# A nanobody against an anti-sigma factor antagonist

A positively charged arginine stands beside leucines and a phenylalanine in the mostly helical site considered here. The target is an anti-sigma factor antagonist from Succinivibrionaceae, possibly one domain of it, and the binder is a nanobody. All structures and binding outcomes below come from computation, and none from experiment.

Target sequence: MQVTTSKLENKTLFAIDGRIDATTAPQLENTMLGKTQEASEAVLVDFSNVEYISSAGLRTMLKLAKLCNSKKLALRLFGLKPNVLEVFKVSGFSGIIKINADLNEALSSL

Starting nanobody: QVQLVESGGGSVQAGGSLRLSCAASGTIFSIYAMGWFRQAPGKEREGVAALNTRTGETYYADSVKGRFTVSLDNAKNTVYLQMNSLKPEDTALYYCAAAHPWLDDPGWYDYVDYWGQGTQVTVSA

Predicted complex (target, then binder):
């Protein structure tokens, strides 16, 4: 699992590649929560290369959502594959974290 | 916007049983987790049991496994805690809890969105 951080104007973009499970979630958490401390305006998370997410991954995303809320940052996830989107839906996360189809939709929702 | 009302608490001798009820009302369609916490005098509030309202998946604290059963009546929007083989150390104020997301671990205390007022359970030796 790899995570890359980039800036898009005044927004922070995380791109995740691989599986998000109990063994990879700690690294992802440290990177995203650390970089989000320096973020402004919005945090965008690209899931297009994420094949799998566990409950440990969902907990990491909830921590990110709480941090973004406390800092008044918008949070958008996008590009979720159908199997990953289903995990968010059945766990109730799609109702508390905004998910868009792609980057353009995520940017338009800001 | 969700209200939780507990009932069924009381006093019982060790080895006895009690059944707690928690009726949920309001905007409950967005609740994916319901369950029970307890707090004994001088101790931190701890998770006892939780249930995923969509899948029926359950979770129990190790201290209550095999003795307590959590269940949901969807028609009544009521979650139950059946407590068997009660011990003096089960004495506590029991709280119904609900959260928007389901997380399958006992650490969901920080993600609880709604709390009941609590119902006292006292187990005498």
């Amino acid at each position: 699992m790899q995570v890359t951080t980039s800036k898009l104007e005044n927004k922070t973009l995380f791109a995740i590649d691989g599986r998000i499970d109990a063994t990879t979630a700690p690294q992802l958490e440290n990177t995203m929560l650390g970089k989000t401390q320096e973020a402004s305006e919005a945090v965008l998370v690209d899931f297009s290369n994420v094949e799998y997410i566990s409950s440990a991954g969902l907990r990491t995303m909830l921590k990110l959502a709480k941090l973004c809320n406390s800092k008044k940052l918008a949070l958008r996830l996008f590009g979720l594959k159908p199997n990953v989107l289903e995990v968010f839906k059945v766990s109730g996360f799609s109702g508390i974290i905004k998910i868009n189809a792609d980057l353009n939709e995520a940017l338009s929702s800001l | 916007q969700v209200q939780l009302v507990e009932s069924g608490g009381g006093s019982v001798q060790a080895g006895g049983s009690l059944r707690l009820s928690c009726a949920a009302s309001g905007t409950i369609f967005s609740i994916y987790a319901m369950g029970w916490f307890r707090q004994a005098p001088g101790k931190e509030r701890e998770g006892v049991a939780a249930l995923n309202t969509r899948t029926g998946e359950t979770y129990y604290a190790d201290s209550v496994k095999g003795r307590f059963t959590v269940s949901l009546d969807n028609a009544k929007n009521t979650v139950y805690l059946q407590m068997n083989s009660l011990k003096p150390e089960d004495t506590a104020l029991y709280y119904c809890a609900a959260a928007h997301p389901w997380l399958d671990d006992p650490g969901w205390y920080d993600y609880v969105d709604y709390w009941g007022q609590g119902t006292q359970v006292t187990v005498s030796a």

Numbering runs sequentially along each chain, not by an antibody scheme. Swaps are always in the binder, and each design is built from the running best and compared with it.

## CDR3 and the nonpolar patch

Design 1 swaps P101I in CDR3, where the proline rests against target F93 and I96. Predicted binding is greatly improved, and this becomes the running best. The isoleucine keeps both partners. Binder T55 now reaches target V90, binder L103 trades target R59 for S55, and binder H100 leaves target I96. A larger nonpolar side chain probably fills the patch better, and removing proline may let the loop settle differently.

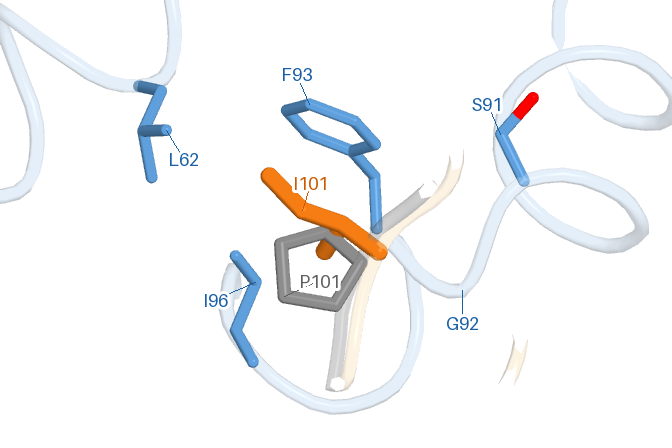
P101I beside target L62, S91, G92, F93 and I96, with the old side chain in gray, the new one in orange and target residues in blue. Dashes in these pictures mark polar contacts in a single prediction; the discussion ignores those that don't recur across predictions.

Design 2 combines Y32N in CDR1 with Y111E in CDR3. Y32 lies across target V90, S91 and G92, while Y111 touches target L62 and R59, hydrogen bonding to the latter. The predicted effect is negative. E111 forms salt bridges with target R59 and K66, but N32 loses target V90, and binder L103 loses target S55 and L58. The new charge pairs seem not to repay the lost packing.

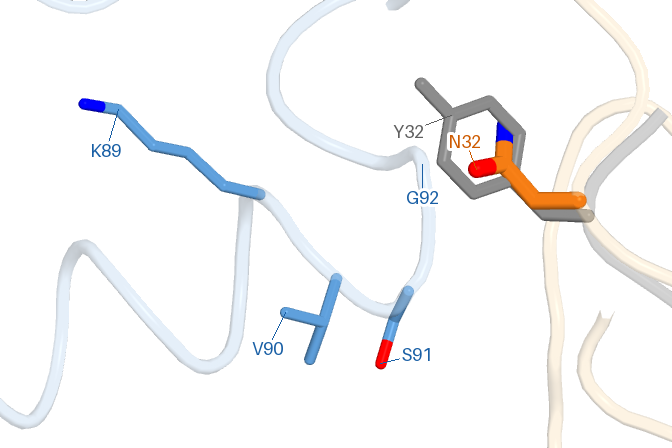
Y32N near target K89, V90, S91 and G92.

Design 3 carries I101V and W102R. I101 meets target F93 and I96, and W102 leans on target S91, sharing a backbone-to-backbone hydrogen bond with it. The result is a large predicted loss, with no reliable placement of the binder. Valine may underfill the patch, or arginine may suit an already basic site poorly.

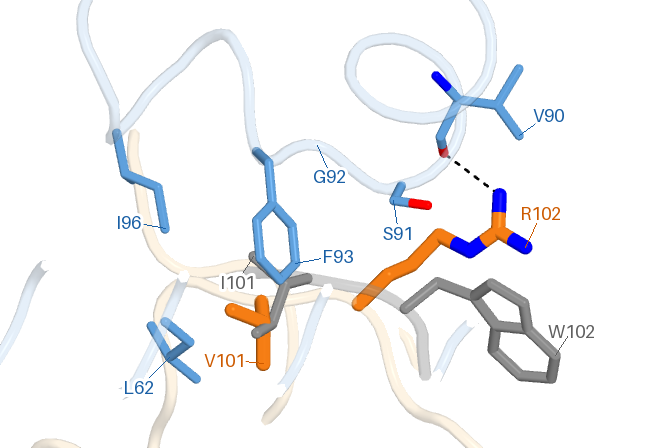
I101V and W102R with target L62, V90, S91, G92, F93 and I96.

Design 4 pairs L103P with G107N. The leucine sits among target S55, L58 and F93, and the glycine grazes target R59. It scores far below the running best, and the binding mode is uncertain. Proline shortens the nonpolar reach, and both swaps restrict the backbone, which may distort the loop.

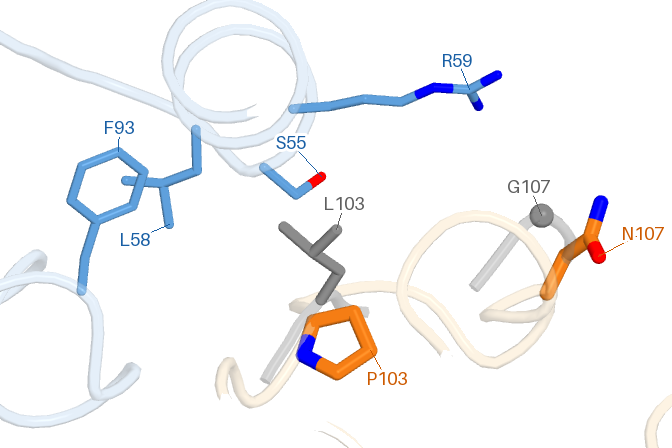
L103P and G107N with target S55, L58, R59 and F93.

## Along the CDR3 loop

Design 5 introduces H100K and D104P. H100 only brushes target S91 and G92, while D104 hydrogen bonds to target S55 through both side chain and backbone. The design is superior by the score, and both swaps are kept. K100 is as peripheral as the histidine, P104 nestles against target S55, and binder L103 regains target R59. Proline may steady the loop enough to outweigh the lost hydrogen bonds, though its effect is not separated from the lysine's.

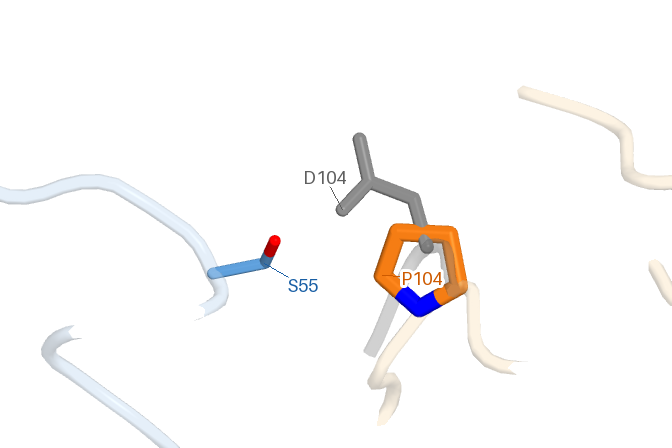
D104P beside target S55.

Design 6 swaps Y109V and Y111V, and neither tyrosine has a lasting target contact in the running best. This brings a predicted gain, so both valines carry forward. V109 stays clear and V111 just reaches target L62. Elsewhere, binder I101 adds target G92, and the backbone of binder G107 hydrogen bonds to target R59. The benefit looks indirect, perhaps through the shape of the loop.

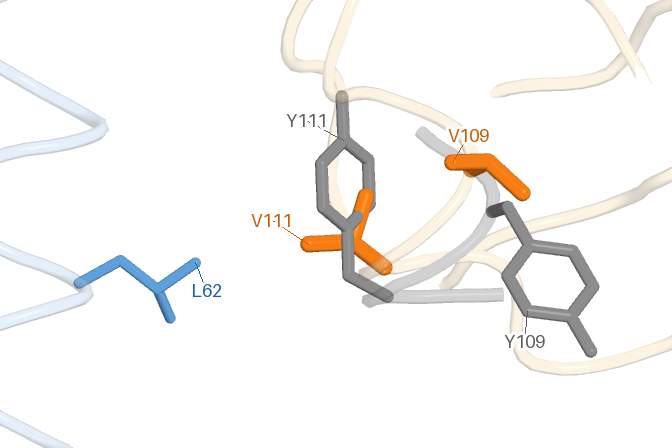
Y111V and Y109V with target L62.

Design 7 makes W102Y and D113N. W102 has its backbone bond and packing with target S91, while D113 has no persistent partner on the target. Predicted binding is improved, and the running best takes both swaps. Y102 keeps the backbone bond without the packing, and N113 remains off the interface. These contacts do not explain the gain.

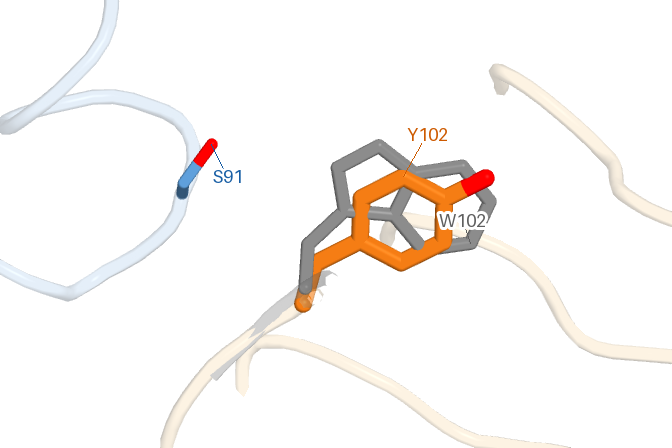
W102Y beside target S91.

Design 8 combines I101F and Y102T. I101 now touches target L62, G92, F93 and I96, and Y102 holds the backbone bond to target S91. The predicted effect is strongly negative, and no dependable complex emerges. Phenylalanine may be too bulky for the patch, or threonine may support the loop less well than an aromatic ring.

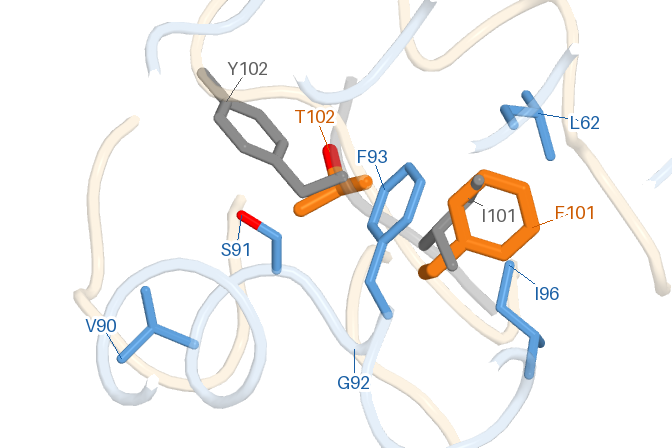
I101F and Y102T with target L62, V90, S91, G92, F93 and I96.

Design 9 swaps Y102N and P104T, replacing the residues that bond to the backbone of target S91 and rest on target S55, respectively. It is far inferior by the score. N102 preserves the bond and also lies against target S91, but T104 has no steady contact. Keeping that bond is evidently not enough, and the loop may miss the proline's rigidity, the aromatic ring or both.

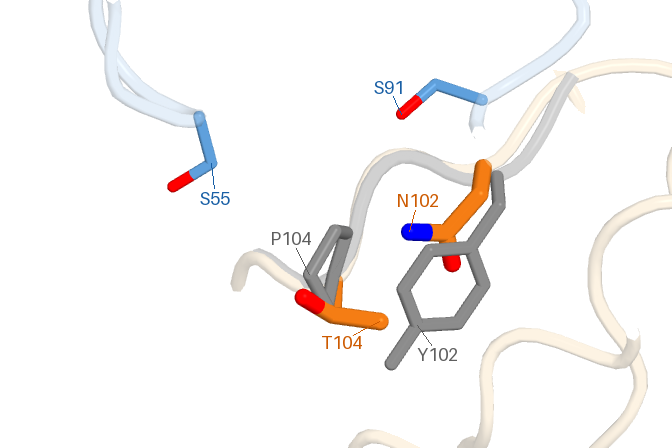
Y102N and P104T with target S55 and S91.

## Around target L58, R59 and V90

Design 10 pairs T55I in CDR2 with L103S. Binder T55 touches target V90, and binder L103 spans target S55, L58, R59 and F93. Predicted binding is sharply reduced. I55 keeps the same partner, whereas S103 only skims target S55 and R59. Losing the leucine's nonpolar packing is the likelier cause.

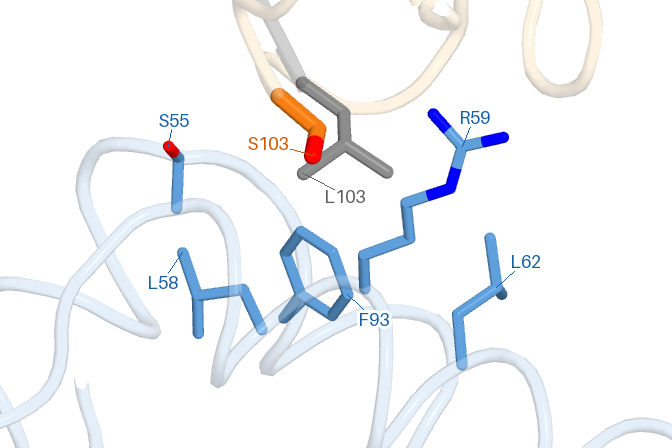
L103S with target S55, L58, R59, L62 and F93.

Design 11 carries Y102S and D110W. Y102 is backbone-bonded to target S91, and D110 forms a salt bridge with target R59. A large predicted loss follows, and the binder cannot be placed with confidence. Tryptophan cannot make that salt bridge and serine lacks the ring, so either could be responsible.

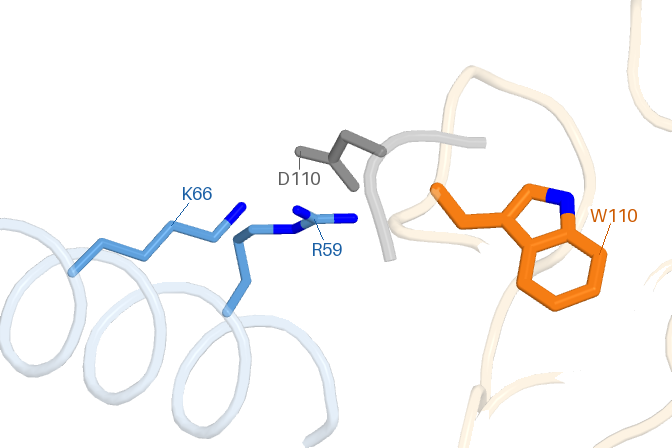
D110W, laid onto the earlier design's pose, near target R59 and K66.

Design 12 introduces L103W and G107A. L103 contacts target S55, L58, R59 and F93, and the G107 backbone bonds to target R59. The pair scores far below the running best. W103 lies on target R59 and L62, away from L58 and F93, and A107 loses the hydrogen bond. Tryptophan probably does not fit the leucine's space, and the loop may need a backbone shape that glycine adopts more easily.

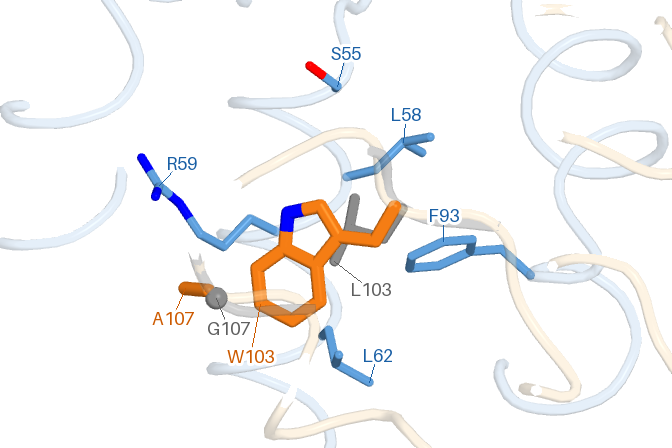
L103W and G107A with target S55, L58, R59, L62 and F93.

Design 13 joins Y32N to the reversion K100H. Y32 covers target V90, S91 and G92, and K100 lightly touches the last two. Predicted binding is reduced. H100 makes the same faint contacts, while N32 retains only target G92. As in design 2, asparagine seems too small to cover this stretch, although it is never tested alone.

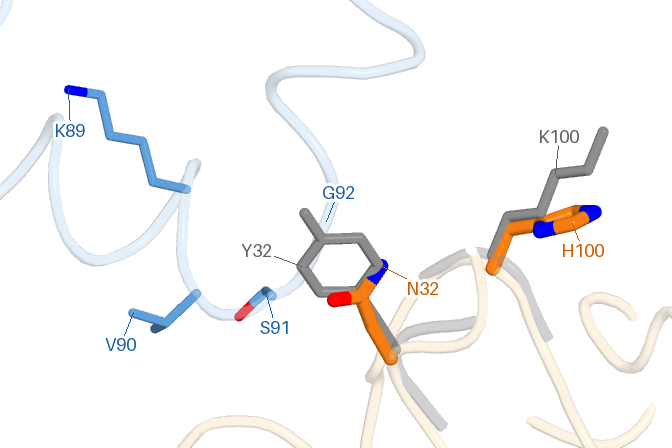
Y32N and K100H with target K89, V90, S91 and G92.

## The R59 side and the V90 edge

Design 14 swaps D105S and G107S. Both old residues engage target R59, D105 by a salt bridge and G107 through its backbone. The predicted effect is heavily negative. S105 hardly reaches the arginine and S107 has no stable contact, so the loss plausibly comes from releasing two holds on it at once.

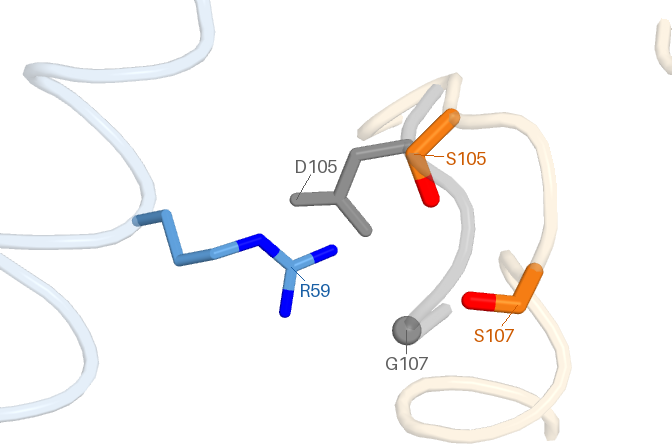
D105S and G107S beside target R59.

Design 15 combines R54Q in CDR2 with D105T. Binder R54 brushes target V90, and D105 pairs with the charge of target R59. It is much inferior by the score. Q54 keeps the marginal contact, and T105 hydrogen bonds to the arginine. A neutral hydroxyl appears to be a poor substitute for the carboxylate, though R54Q may contribute.

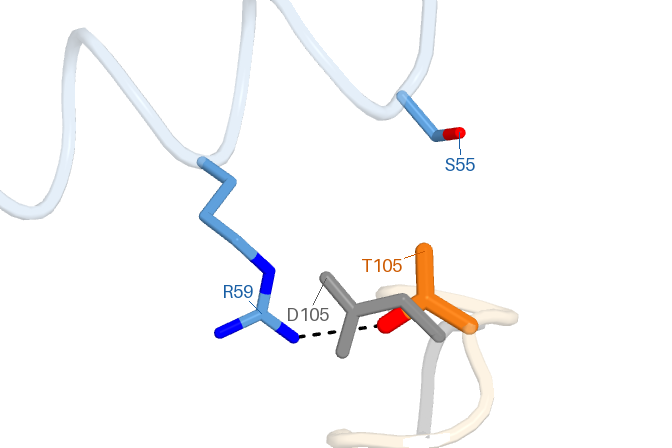
D105T with target S55 and R59.

Design 16 makes T55F and K100S. Binder T55 rests on target V90, and K100 grazes target S91 and G92. Predicted binding is greatly reduced. F55 still meets target V90, S100 brushes only target G92, and binder V111 moves closer against target L62. Such small contact changes leave the size of the loss unexplained.

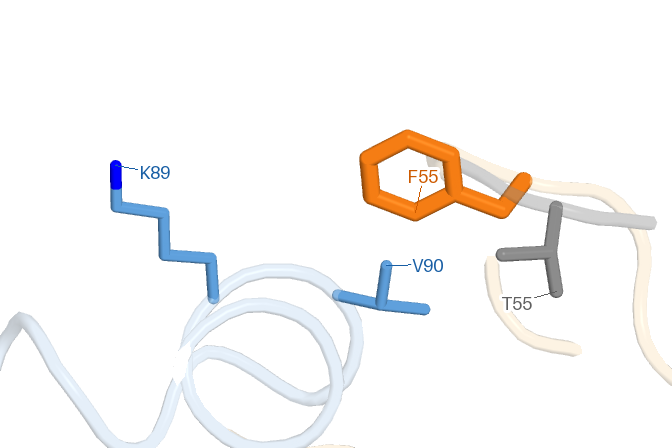
T55F near target K89 and V90.

Design 17 pairs Y32L with D110W, replacing the ring over target V90, S91 and G92 and a salt bridge to target R59. The predicted loss is large, and the modelled binding mode is unreliable. D110W also appears in design 11, which casts suspicion on it, but both times another swap could be responsible.

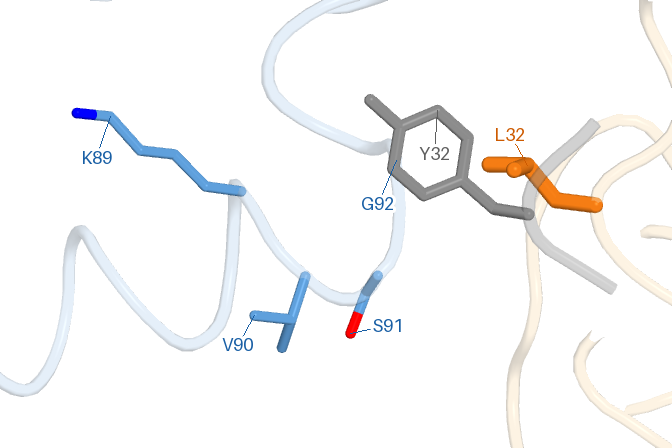
Y32L near target K89, V90, S91 and G92.

## The whole interface

The overall best is design 7, carrying H100K, P101I, W102Y, D104P, Y109V, Y111V and D113N. It scores far above the starting nanobody, and its interface is predicted with confidence.

Final nanobody: QVQLVESGGGSVQAGGSLRLSCAASGTIFSIYAMGWFRQAPGKEREGVAALNTRTGETYYADSVKGRFTVSLDNAKNTVYLQMNSLKPEDTALYYCAAAKIYLPDPGWVDVVNYWGQGTQVTVSA

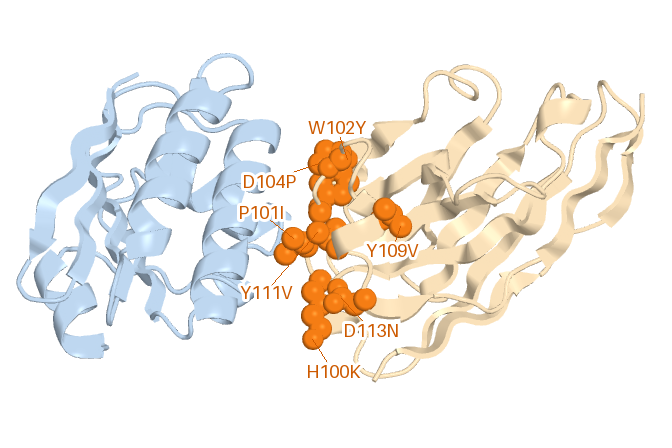
The final complex, with the target in pale blue, the binder in pale orange and side chains that differ from the start as orange spheres.

The predictions favor a CDR3 with two medium-sized aliphatic anchors: I101 against target L62, G92, F93 and I96, and L103 against target S55, L58, R59 and F93. Between them, they favor an aromatic residue at 102, whose backbone bonds to target S91. Proline at 104 suits the contact with target S55. Target R59 is best met by aspartates at binder 105 and 110 and the backbone of a glycine at 107. At the other edge, binder Y32 covers target V90 to G92, binder T55 touches V90, and binder N52 hydrogen bonds to that valine's backbone.

The predictions argue against shrinking or enlarging the two anchors, removing the rings at binder 32 and 102, neutralizing the aspartates, replacing G107, or putting a larger nonpolar group at binder 55. They also disfavor gaining salt bridges at the expense of packing. Only P101I is tested alone, so the other preferences are inferred from paired swaps.